Target, UPF0122 protein GX265_04510 from the Terrabacteria group: MGNLIYYSALYDYYHNLLTDTQKKYFVDYYFNNLSLQEIADNYEVSKNAISKTLIEVTNKLEELEQNLNLYHNHEKIKNILKDYPNIYEKIEEYI

Starting nanobody (VHH), numbered sequentially along the chain: EVQLVESGGGLVQPGGSLRLSCVGSGRVIRIYSVGWYRQAPGQEPEFLARIFRFGGIFYADSVKGRFTISRDLAKSTVYLQMDYLKPEDTAVYYCNALSGKLGENAWGQGTQVTVSS

Co-folded model of the target and the binder:
């Protein structure tokens, strides 16, 4: 649960830095709730290849976050503005 | 509270076109990714297309080239343009809004699309 929510949030920030294959597998697994076997069948590759690619994607997303901090900075901004929800609502779509 | 309302379904002949609309409450269309799914009776739901909050677009291979997803932020609406419709496209079409950051996942009630001669 935490990994799904977290990696989906990172994907929203960083998806344009992934390859087409990485996006396809990630979206099918995390957004479309397909199993590794279903994805493997659809693309006619092994289940291990899907699993390996998904690990590479999540590692890449974490590396990007470690360097760019978009997710963590959003959390800090949200906390700073916790008493000012009307301001947070105005800026939310940019962070 | 996230709310989504689909419209634009109906009966159409094979080869025809329809434009579906998904109207989102509040700022949903601005800060969530929004996708379209369909489900025919007795089948699993099928992903069709998704537009991500920063503008990325993803299509399922089964509809690529025939369906186009777009949004109008001023109208709080995501559209699915469906061209060259086939009887196989007959289903209830649902929109879905998802925010991994907010931990929220919402579905509309669906709109029926029927393609028959």
């Amino acid at each position: 649960m935490g990994n799904l929510i977290y990696y989906s949030a990172l994907y929203d920030y960083y998806h344009n830095l992934l390859t087409d294959t990485q996006k396809k597998y990630f979206v099918d697994y995390y957004f479309n709730n397909l199993s590794l076997q279903e994805i493997a069948d659809n693309y006619e590759v092994s289940k291990n290849a899907i699993s390996k690619t998904l690990i590479e994607v999540t590692n890449k997303l974490e590396e990007l976050e470690q360097n760019l901090n978009l997710y963590h900075n959003h959390e800090k901004i949200k906390n700073i503005l916790k008493d000012y929800p009307n301001i947070y609502e105005k800026i939310e779509e940019y962070i | 509270e996230v709310q989504l309302v689909e419209s634009g379904g109906g009966l159409v002949q094979p080869g025809g076109s329809l434009r579906l609309s998904c109207v989102g409450s509040g700022r949903v269309i601005r800060i969530y990714s929004v996708g379209w799914y369909r489900q025919a009776p007795g089948q699993e739901p099928e992903f069709l297309a998704r537009i991500f909050r920063f503008g990325g677009i993803f299509y399922a291979d089964s509809v690529k080239g025939r369906f186009t997803i777009s949004r109008d932020l001023a109208k709080s609406t995501v559209y699915l343009q469906m061209d060259y419709l086939k009887p196989e496209d007959t289903a209830v079409y649902y929109c879905n809004a998802l925010s991994g950051k907010l931990g929220e996942n919402a579905w509309g009630q669906g709109t029926q699309v029927t393609v028959s001669s």

The site lay mainly on target helices. The binder's CDR1 faced an acidic patch at Glu89, Glu92 and Glu93, while CDR2 and the framework covered Tyr11 to Tyr13 and Lys24 to Asn32. CDR3 reached Tyr71, His74 and Glu75. All structures and outcomes here were computed, and none was measured.

## Design 1: CDR2 aromatics and nearby glycines

F52Y+G56S+F58Y+G100H altered the starting sequence, which served as the first working design. Binder Phe52 had rested on target Tyr11 and Phe31, and Phe58 on Lys24 and Val27. Both glycines had only grazed the target. Predicted binding was worse than that of the working design. No reliable pose emerged, so the cause was unclear.

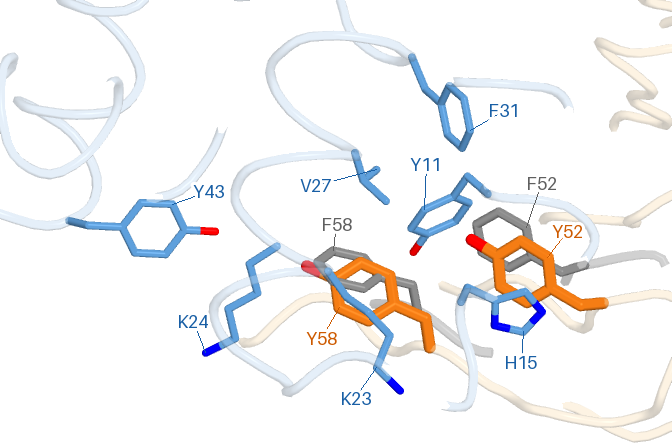
F52Y and F58Y near target Tyr11, Val27 and Phe31, with old side chains gray, new ones orange and target residues blue. The close-ups each come from a single predicted structure, whose polar contacts are dashed; the text follows the consensus of the predictions, so the two can differ.

## Design 2: the acidic patch

In R30E+I31A+R53K+F58M, binder Arg30 had formed a salt bridge with target Glu93, Ile31 had lain against Glu92 and Glu93, and Arg53 had hydrogen-bonded to the Glu92 backbone. Phe58 had covered Lys24 and Val27. The modelled outcome was a loss. The pose was uncertain, though placing glutamate beside Glu93 plausibly turned attraction into repulsion.

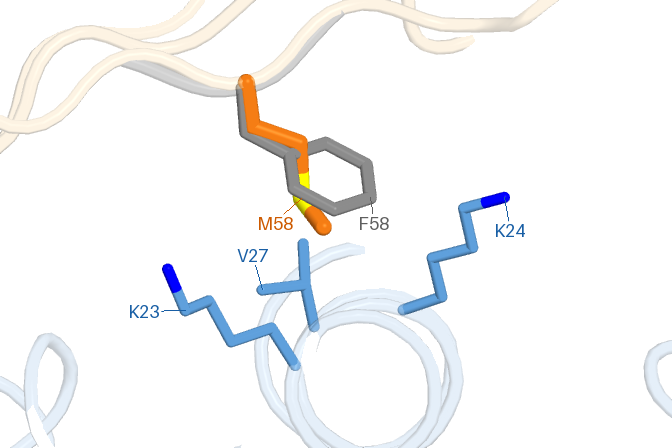
F58M near target Lys23, Lys24 and Val27, overlaid on the earlier pose.

## Design 3: proline and lysine

S33P+G56K replaced binder residues that had brushed target Phe31 and His15, respectively. Predicted affinity fell. The model could not place this variant confidently, and such light original contacts explained little.

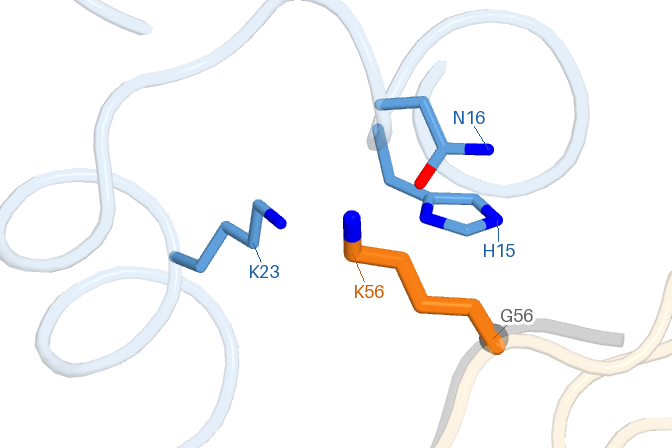
G56K near target His15, Asn16 and Lys23, overlaid on the earlier pose.

## Design 4: long polar side chains

S33R+F58Q changed binder Ser33, at the edge of target Phe31, and Phe58, which had lain on Lys24 and Val27. Binding was expected to be weaker than the working design's. There was no dependable pose, but glutamine may have replaced the ring's nonpolar surface poorly.

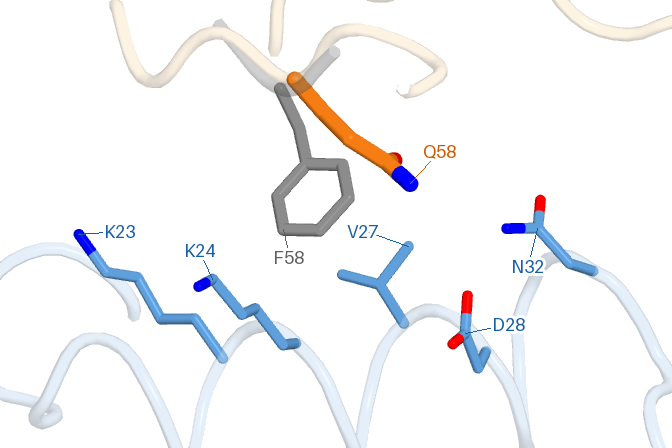
F58Q near target Lys24, Val27 and Asp28.

## Design 5: around target Phe31

R50S+L98G shortened binder Arg50, which had skimmed target Phe31, and Leu98, which had packed against it. The computed result was poorer engagement. Less cover for that hydrophobic ring was a possible reason, although the binder's placement was unresolved.

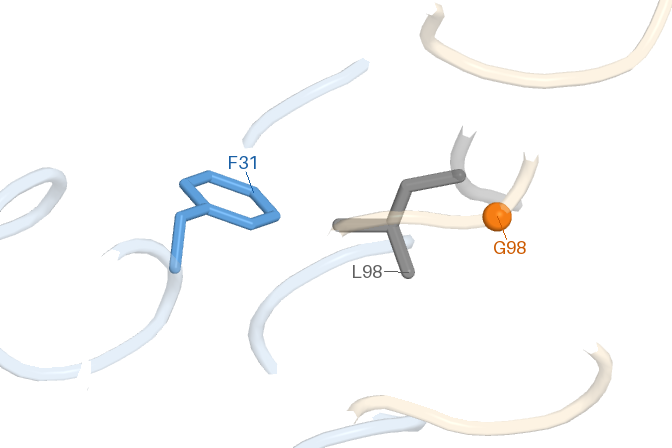
L98G beside target Phe31.

## Design 6: an amide and a hydroxyl

R30N+F52Y changed the binder arginine paired with target Glu93 and the ring lying on Tyr11 and Phe31. Modelled affinity dropped, with no trustworthy pose. Asparagine could not supply a salt bridge, but tyrosine at 52 had now featured twice in a loss, so either might have been responsible.

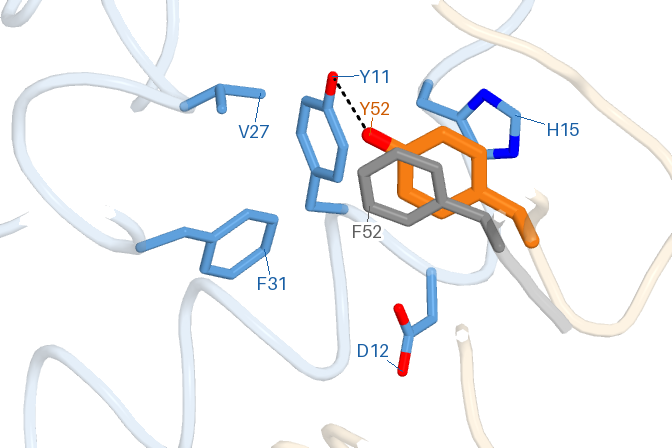
F52Y near target Tyr11, Asp12 and Phe31.

## Design 7: redistributing bulk

F52T+G100A+K101W changed both CDR2 and CDR3. Binder Phe52 had contacted target Tyr11 and Phe31, and Gly100 had grazed Ile5, Ser8 and Ala9. Lys101 had stretched along Tyr71, His74 and Glu75, forming a salt bridge with the last. Predicted binding was better, and this became the working design.

Trp101 lay against target Ala9, Tyr13, Tyr71, His74 and Glu75, with a backbone hydrogen bond to Lys78. Ala100 met Ile5 and Tyr71, and Thr52 met Asp12. The binder's framework residues Tyr37 and Phe47 gained packing on Phe31, while Phe58 left Lys24. A broad indole among aromatic neighbors may have outweighed the lost salt bridge, though no change was tested alone.

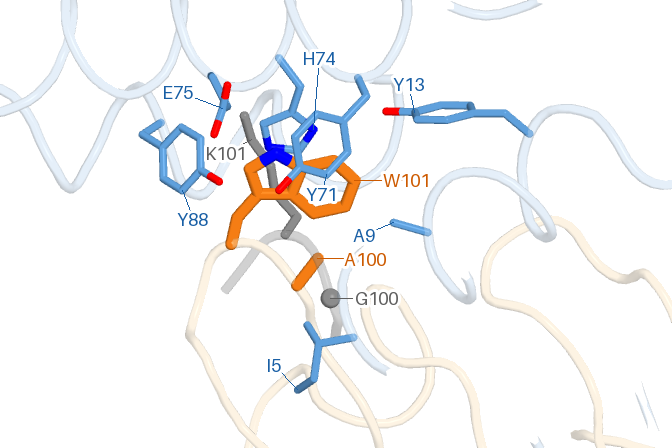
K101W and G100A near target Ile5, Tyr13, Tyr71 and His74, with the old binder overlaid on the new pose.

## Design 8: trimming two aliphatic residues

I31T+L102A changed binder Ile31, which had sat against target Glu92 and Glu93, and Leu102, which had lightly touched Lys78 and Glu92. The predicted outcome was an improvement, and both changes were carried forward. Thr31 kept the same partners, and Ala102 only brushed Lys78. The contacts revealed little, but less hydrophobic bulk may have suited this charged surface.

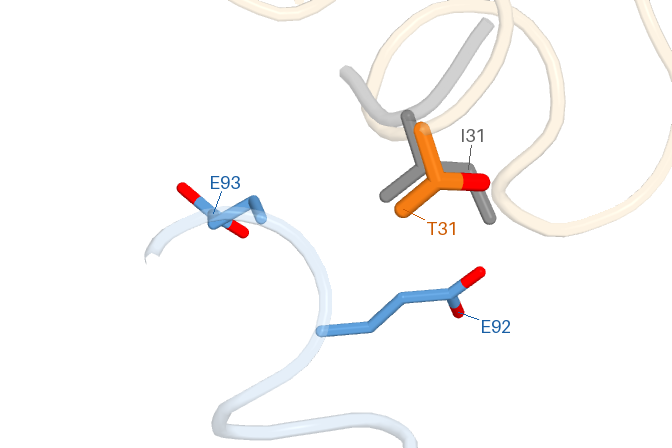
I31T beside target Glu92 and Glu93.

## Design 9: positions 58 and 100

Before F58S+A100V, binder Phe58 had come to rest on target Tyr11 and His15, and Ala100 on Tyr71. Computed affinity fell sharply. Ser58 hydrogen-bonded to Tyr11 but lost the ring's packing, and Val100 met Ile5 and Ala9 instead of Tyr71. Either shift could have been costly, and new hydrogen bonds from binder Arg53 to target His74 and Ile95 evidently did not compensate.

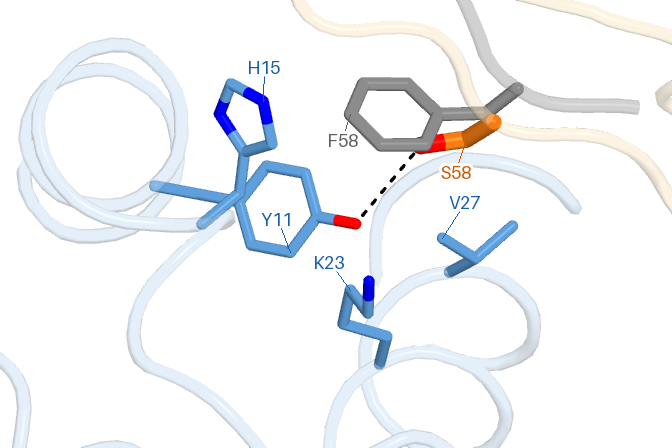
F58S near target Tyr11 and His15.

## Design 10: conservative swaps across the loops

R27K+T31L+T52S+L98V touched every CDR. Binder Arg27 had bonded to the target's Glu89 backbone and paired with Glu93. Thr31 had contacted Glu92 and Glu93, Thr52 had met Asp12, and Leu98 had skimmed Leu4, Ser8 and Phe31. Binding was predicted to be far worse than that of the working design.

Lys27 kept Glu89 but lost the salt bridge, Leu31 and Ser52 kept their partners, and Val98 grazed Ile5 and Ser8. Binder Phe47 slipped off target Phe31, and Phe58 moved from Tyr11 toward Lys23 and Lys24. Together, these shifts may have loosened the fit.

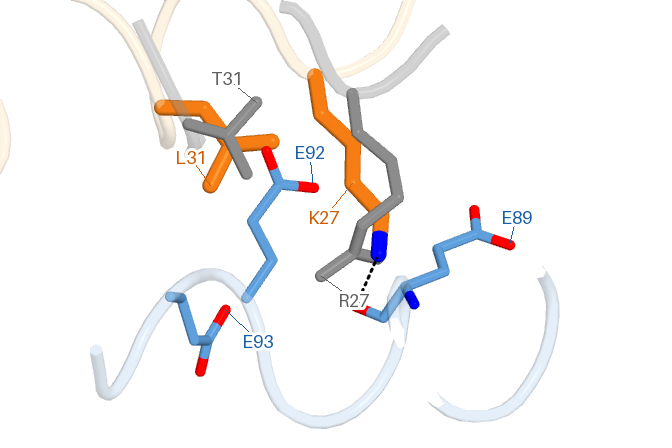
R27K and T31L near target Glu89, Glu92 and Glu93.

## Design 11: smaller residues in CDR1 and CDR3

R30S+W101G+A102S+E104D changed binder Arg30, paired with target Glu93, and Trp101, nestled against Tyr13, Tyr71, His74 and Glu75. Ala102 and Glu104 had been marginal contacts of Lys78 and Ile5. The modelled outcome was a large loss. Gly101 retained only the backbone bond to Lys78, Ser30 made no lasting contact, and Arg27 also let go of Glu93. Weakening the aromatic and charged contacts together was the likely cause.

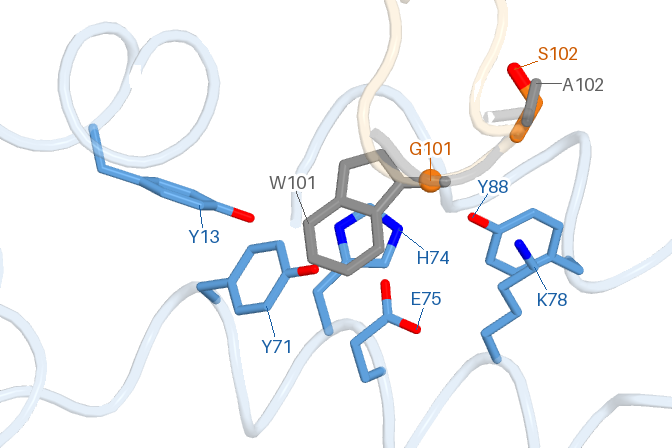
W101G and A102S near target Tyr13, Tyr71, His74 and Lys78.

## Design 12: positions 54, 99 and 105

In F54I+S99L+N105D, binder Phe54 had covered target Asp12 and Tyr13. Ser99 had brushed Ile5, and Asn105 both Leu4 and Ile5. Expected affinity dropped steeply. With no credible pose, a poor fit of branched isoleucine could not be separated from added bulk or charge near Ile5.

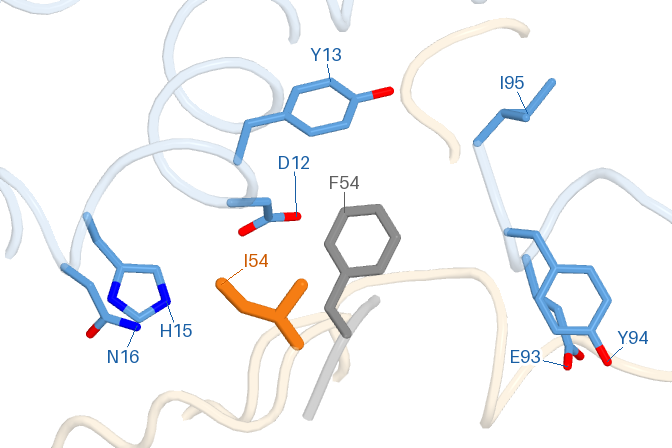
F54I near target Asp12, Tyr13 and Ile95.

## Design 13: moving an aromatic ring

F54L+L98Y replaced the binder ring on target Asp12 and Tyr13, along with the leucine skimming Leu4, Ser8 and Phe31. Predicted binding was weaker than the working design's. Leu54 kept only Tyr13. Tyr98 hydrogen-bonded to Asp12 and the Ser8 backbone and packed on Phe31, while binder Tyr37 lost its packing there. The new ring may have gained contacts at the framework's expense.

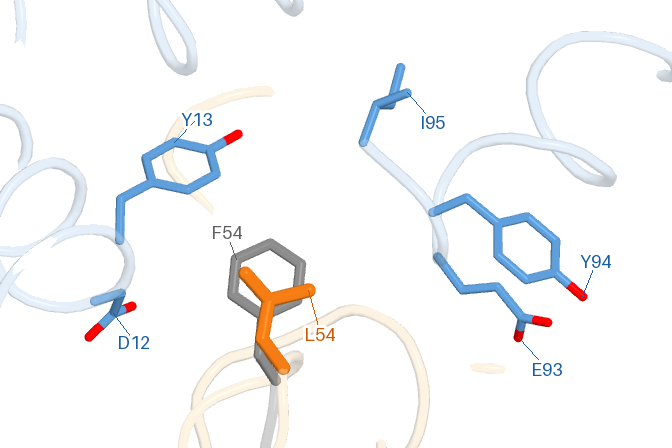
F54L near target Asp12, Tyr13 and Ile95.

## Design 14: positions 30, 52 and 105

R30N+T52K+N105M changed binder residues that had paired with target Glu93, rested on Asp12, and grazed Leu4 and Ile5, respectively. The computed loss of engagement was large, and no convincing pose was found. Position 30 again lost its charge, and lysine may have been too long for position 52 despite the acidic Asp12 nearby.

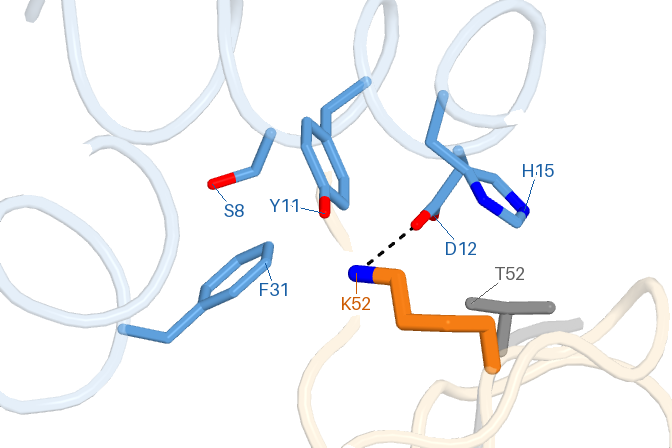
T52K near target Tyr11, Asp12 and His15.

## Design 15: the CDR1 arginines and Phe54

In R27L+R30K+F54L, both binder arginines had paired with target Glu93, Arg27 had also held Glu89, and Phe54 had lain on Asp12 and Tyr13. Predicted affinity stayed about level, and the working design was retained.

Leu27 made no lasting contact, but Lys30 preserved a salt bridge to Glu93. Leu54 kept both partners and, along with Thr52 and Arg53, gained hydrogen bonding to Asp12. Those bonds may have offset the loss of Arg27. This result also suggested that F54L alone did not account for design 13.

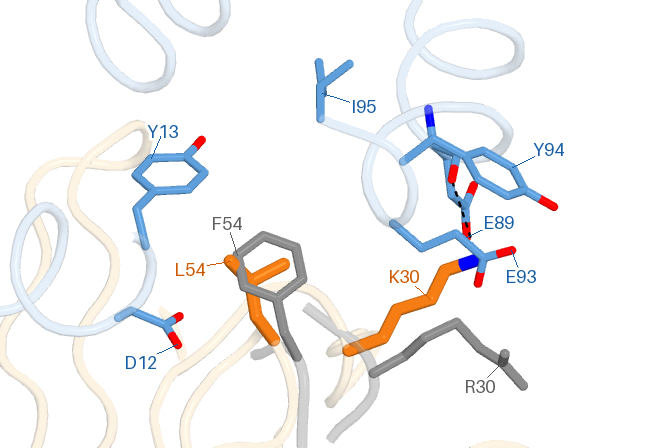
F54L and R30K near target Asp12, Tyr13 and Glu93.

## Design 16: tyrosines at 27 and 58

R27Y+T31S+F58Y+N105V changed binder Arg27 and Thr31 on the acidic patch, Phe58 on target Tyr11 and His15, and Asn105 at the fringe of Leu4 and Ile5. Modelled binding was much worse than that of the working design.

Tyr27 contacted Glu89 and Glu92, and Ser31 only Glu92, so both abandoned Glu93. Tyr58 added Val27, while Val105 had no stable partner. Binder Tyr37 lost its packing on target Phe31, and Phe47 its backbone bond to Asn32. Since design 15 had tolerated losing Arg27, these wider losses probably contributed.

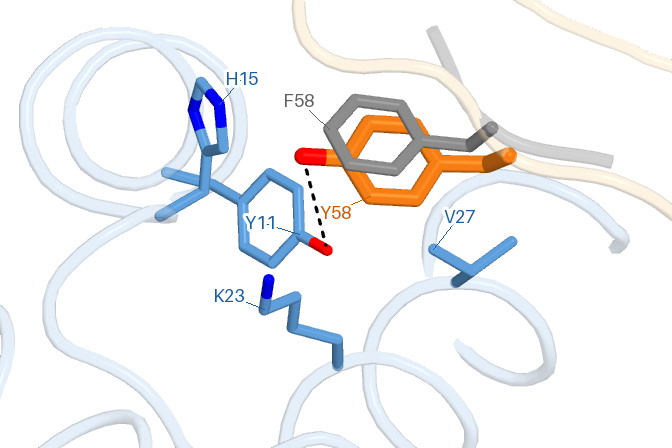
F58Y near target Tyr11, His15 and Val27.

## Design 17: small residues in CDR2

In V34I+T52G+G56S+I57T, binder Thr52 had rested on target Asp12 and Gly56 had brushed His15. Val34 and Ile57 had made no lasting target contact. The predicted outcome was an improvement, making this the working design.

Ser56 packed against His15 and hydrogen-bonded to it. Gly52 only grazed Asp12, but binder Arg53 gained a backbone hydrogen bond there. Ile34 and Thr57 stayed clear of the target. Glycine may have let the loop settle closer, though G56S had also appeared in the weaker design 1, so any benefit from it seemed to depend on context.

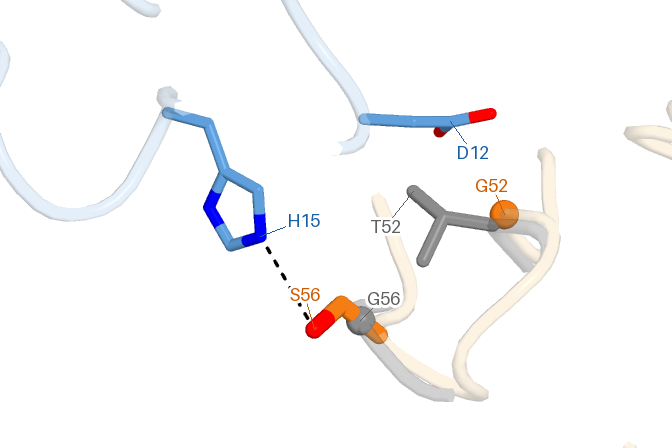
T52G and G56S beside target Asp12 and His15.

## Design 18: positions 50, 59 and 98

Before R50Y+Y59F+L98I, binder Arg50 had packed on target Phe31, Tyr59 had skimmed Val27, and Leu98 had settled on Leu4. Predicted affinity fell substantially. Tyr50 contacted Tyr11 and Phe31 and hydrogen-bonded to Asp12, Ile98 reached Leu4 and Ile5, and Phe59 made no stable contact. Binder Phe58 moved off His15 toward Lys23 and Val27. That displacement may have mattered, but the contacts did not fully explain so large a loss.

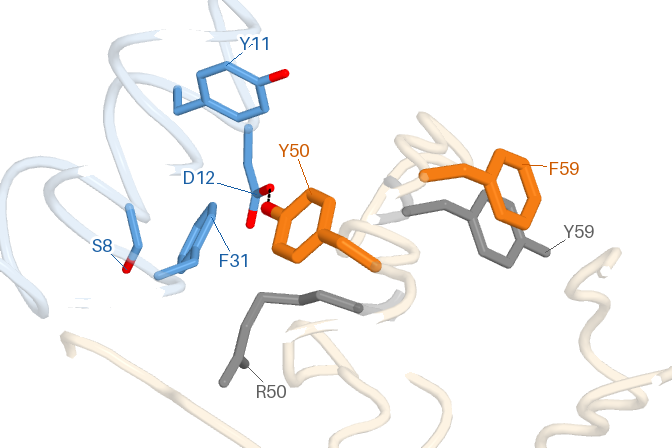
R50Y and Y59F near target Tyr11, Asp12 and Phe31.

## What the predictions favor

Design 17 was the best overall, with a confidently modelled interface and far better predicted binding than the start. It carried I31T+V34I+F52G+G56S+I57T+G100A+K101W+L102A.

Final sequence: EVQLVESGGGLVQPGGSLRLSCVGSGRVIRTYSIGWYRQAPGQEPEFLARIGRFGSTFYADSVKGRFTISRDLAKSTVYLQMDYLKPEDTAVYYCNALSAWAGENAWGQGTQVTVSS

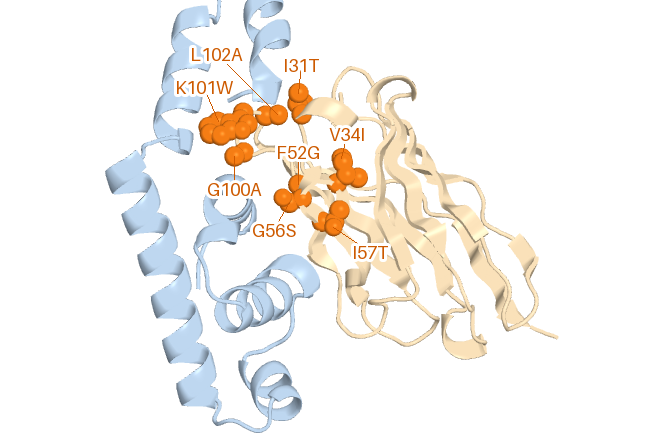
The final complex, with the target pale blue, the binder pale orange and side chains differing from the start as orange spheres.

The predictions favored a large aromatic at binder position 101, where tryptophan met target Tyr13, Tyr71, His74 and Glu75, with a small alanine beside it at 100. Framework Tyr37 and Phe47, together with Arg50, covered target Phe31. In CDR2, the preferred combination was glycine at 52, Arg53 bonding to Asp12 and Glu92, Phe54 on Tyr13 and Ile95, Ser56 bonding to His15, and Phe58 on Tyr11 and His15. The acidic patch favored a positive residue at 30, either arginine or lysine, and threonine at 31. Arg27 reinforced that patch but was dispensable in one combination.

The changes to avoid were removing the charge at 30, stripping the side chain at 101, and replacing Phe58, Leu98 or Asn105, each of which appeared only in designs predicted to bind worse. Because changes always came in groups, these were associations rather than isolated effects. New hydrogen bonds were a poor guide by themselves, and often appeared in weaker designs that had lost packing on target Phe31, Tyr11 or His15.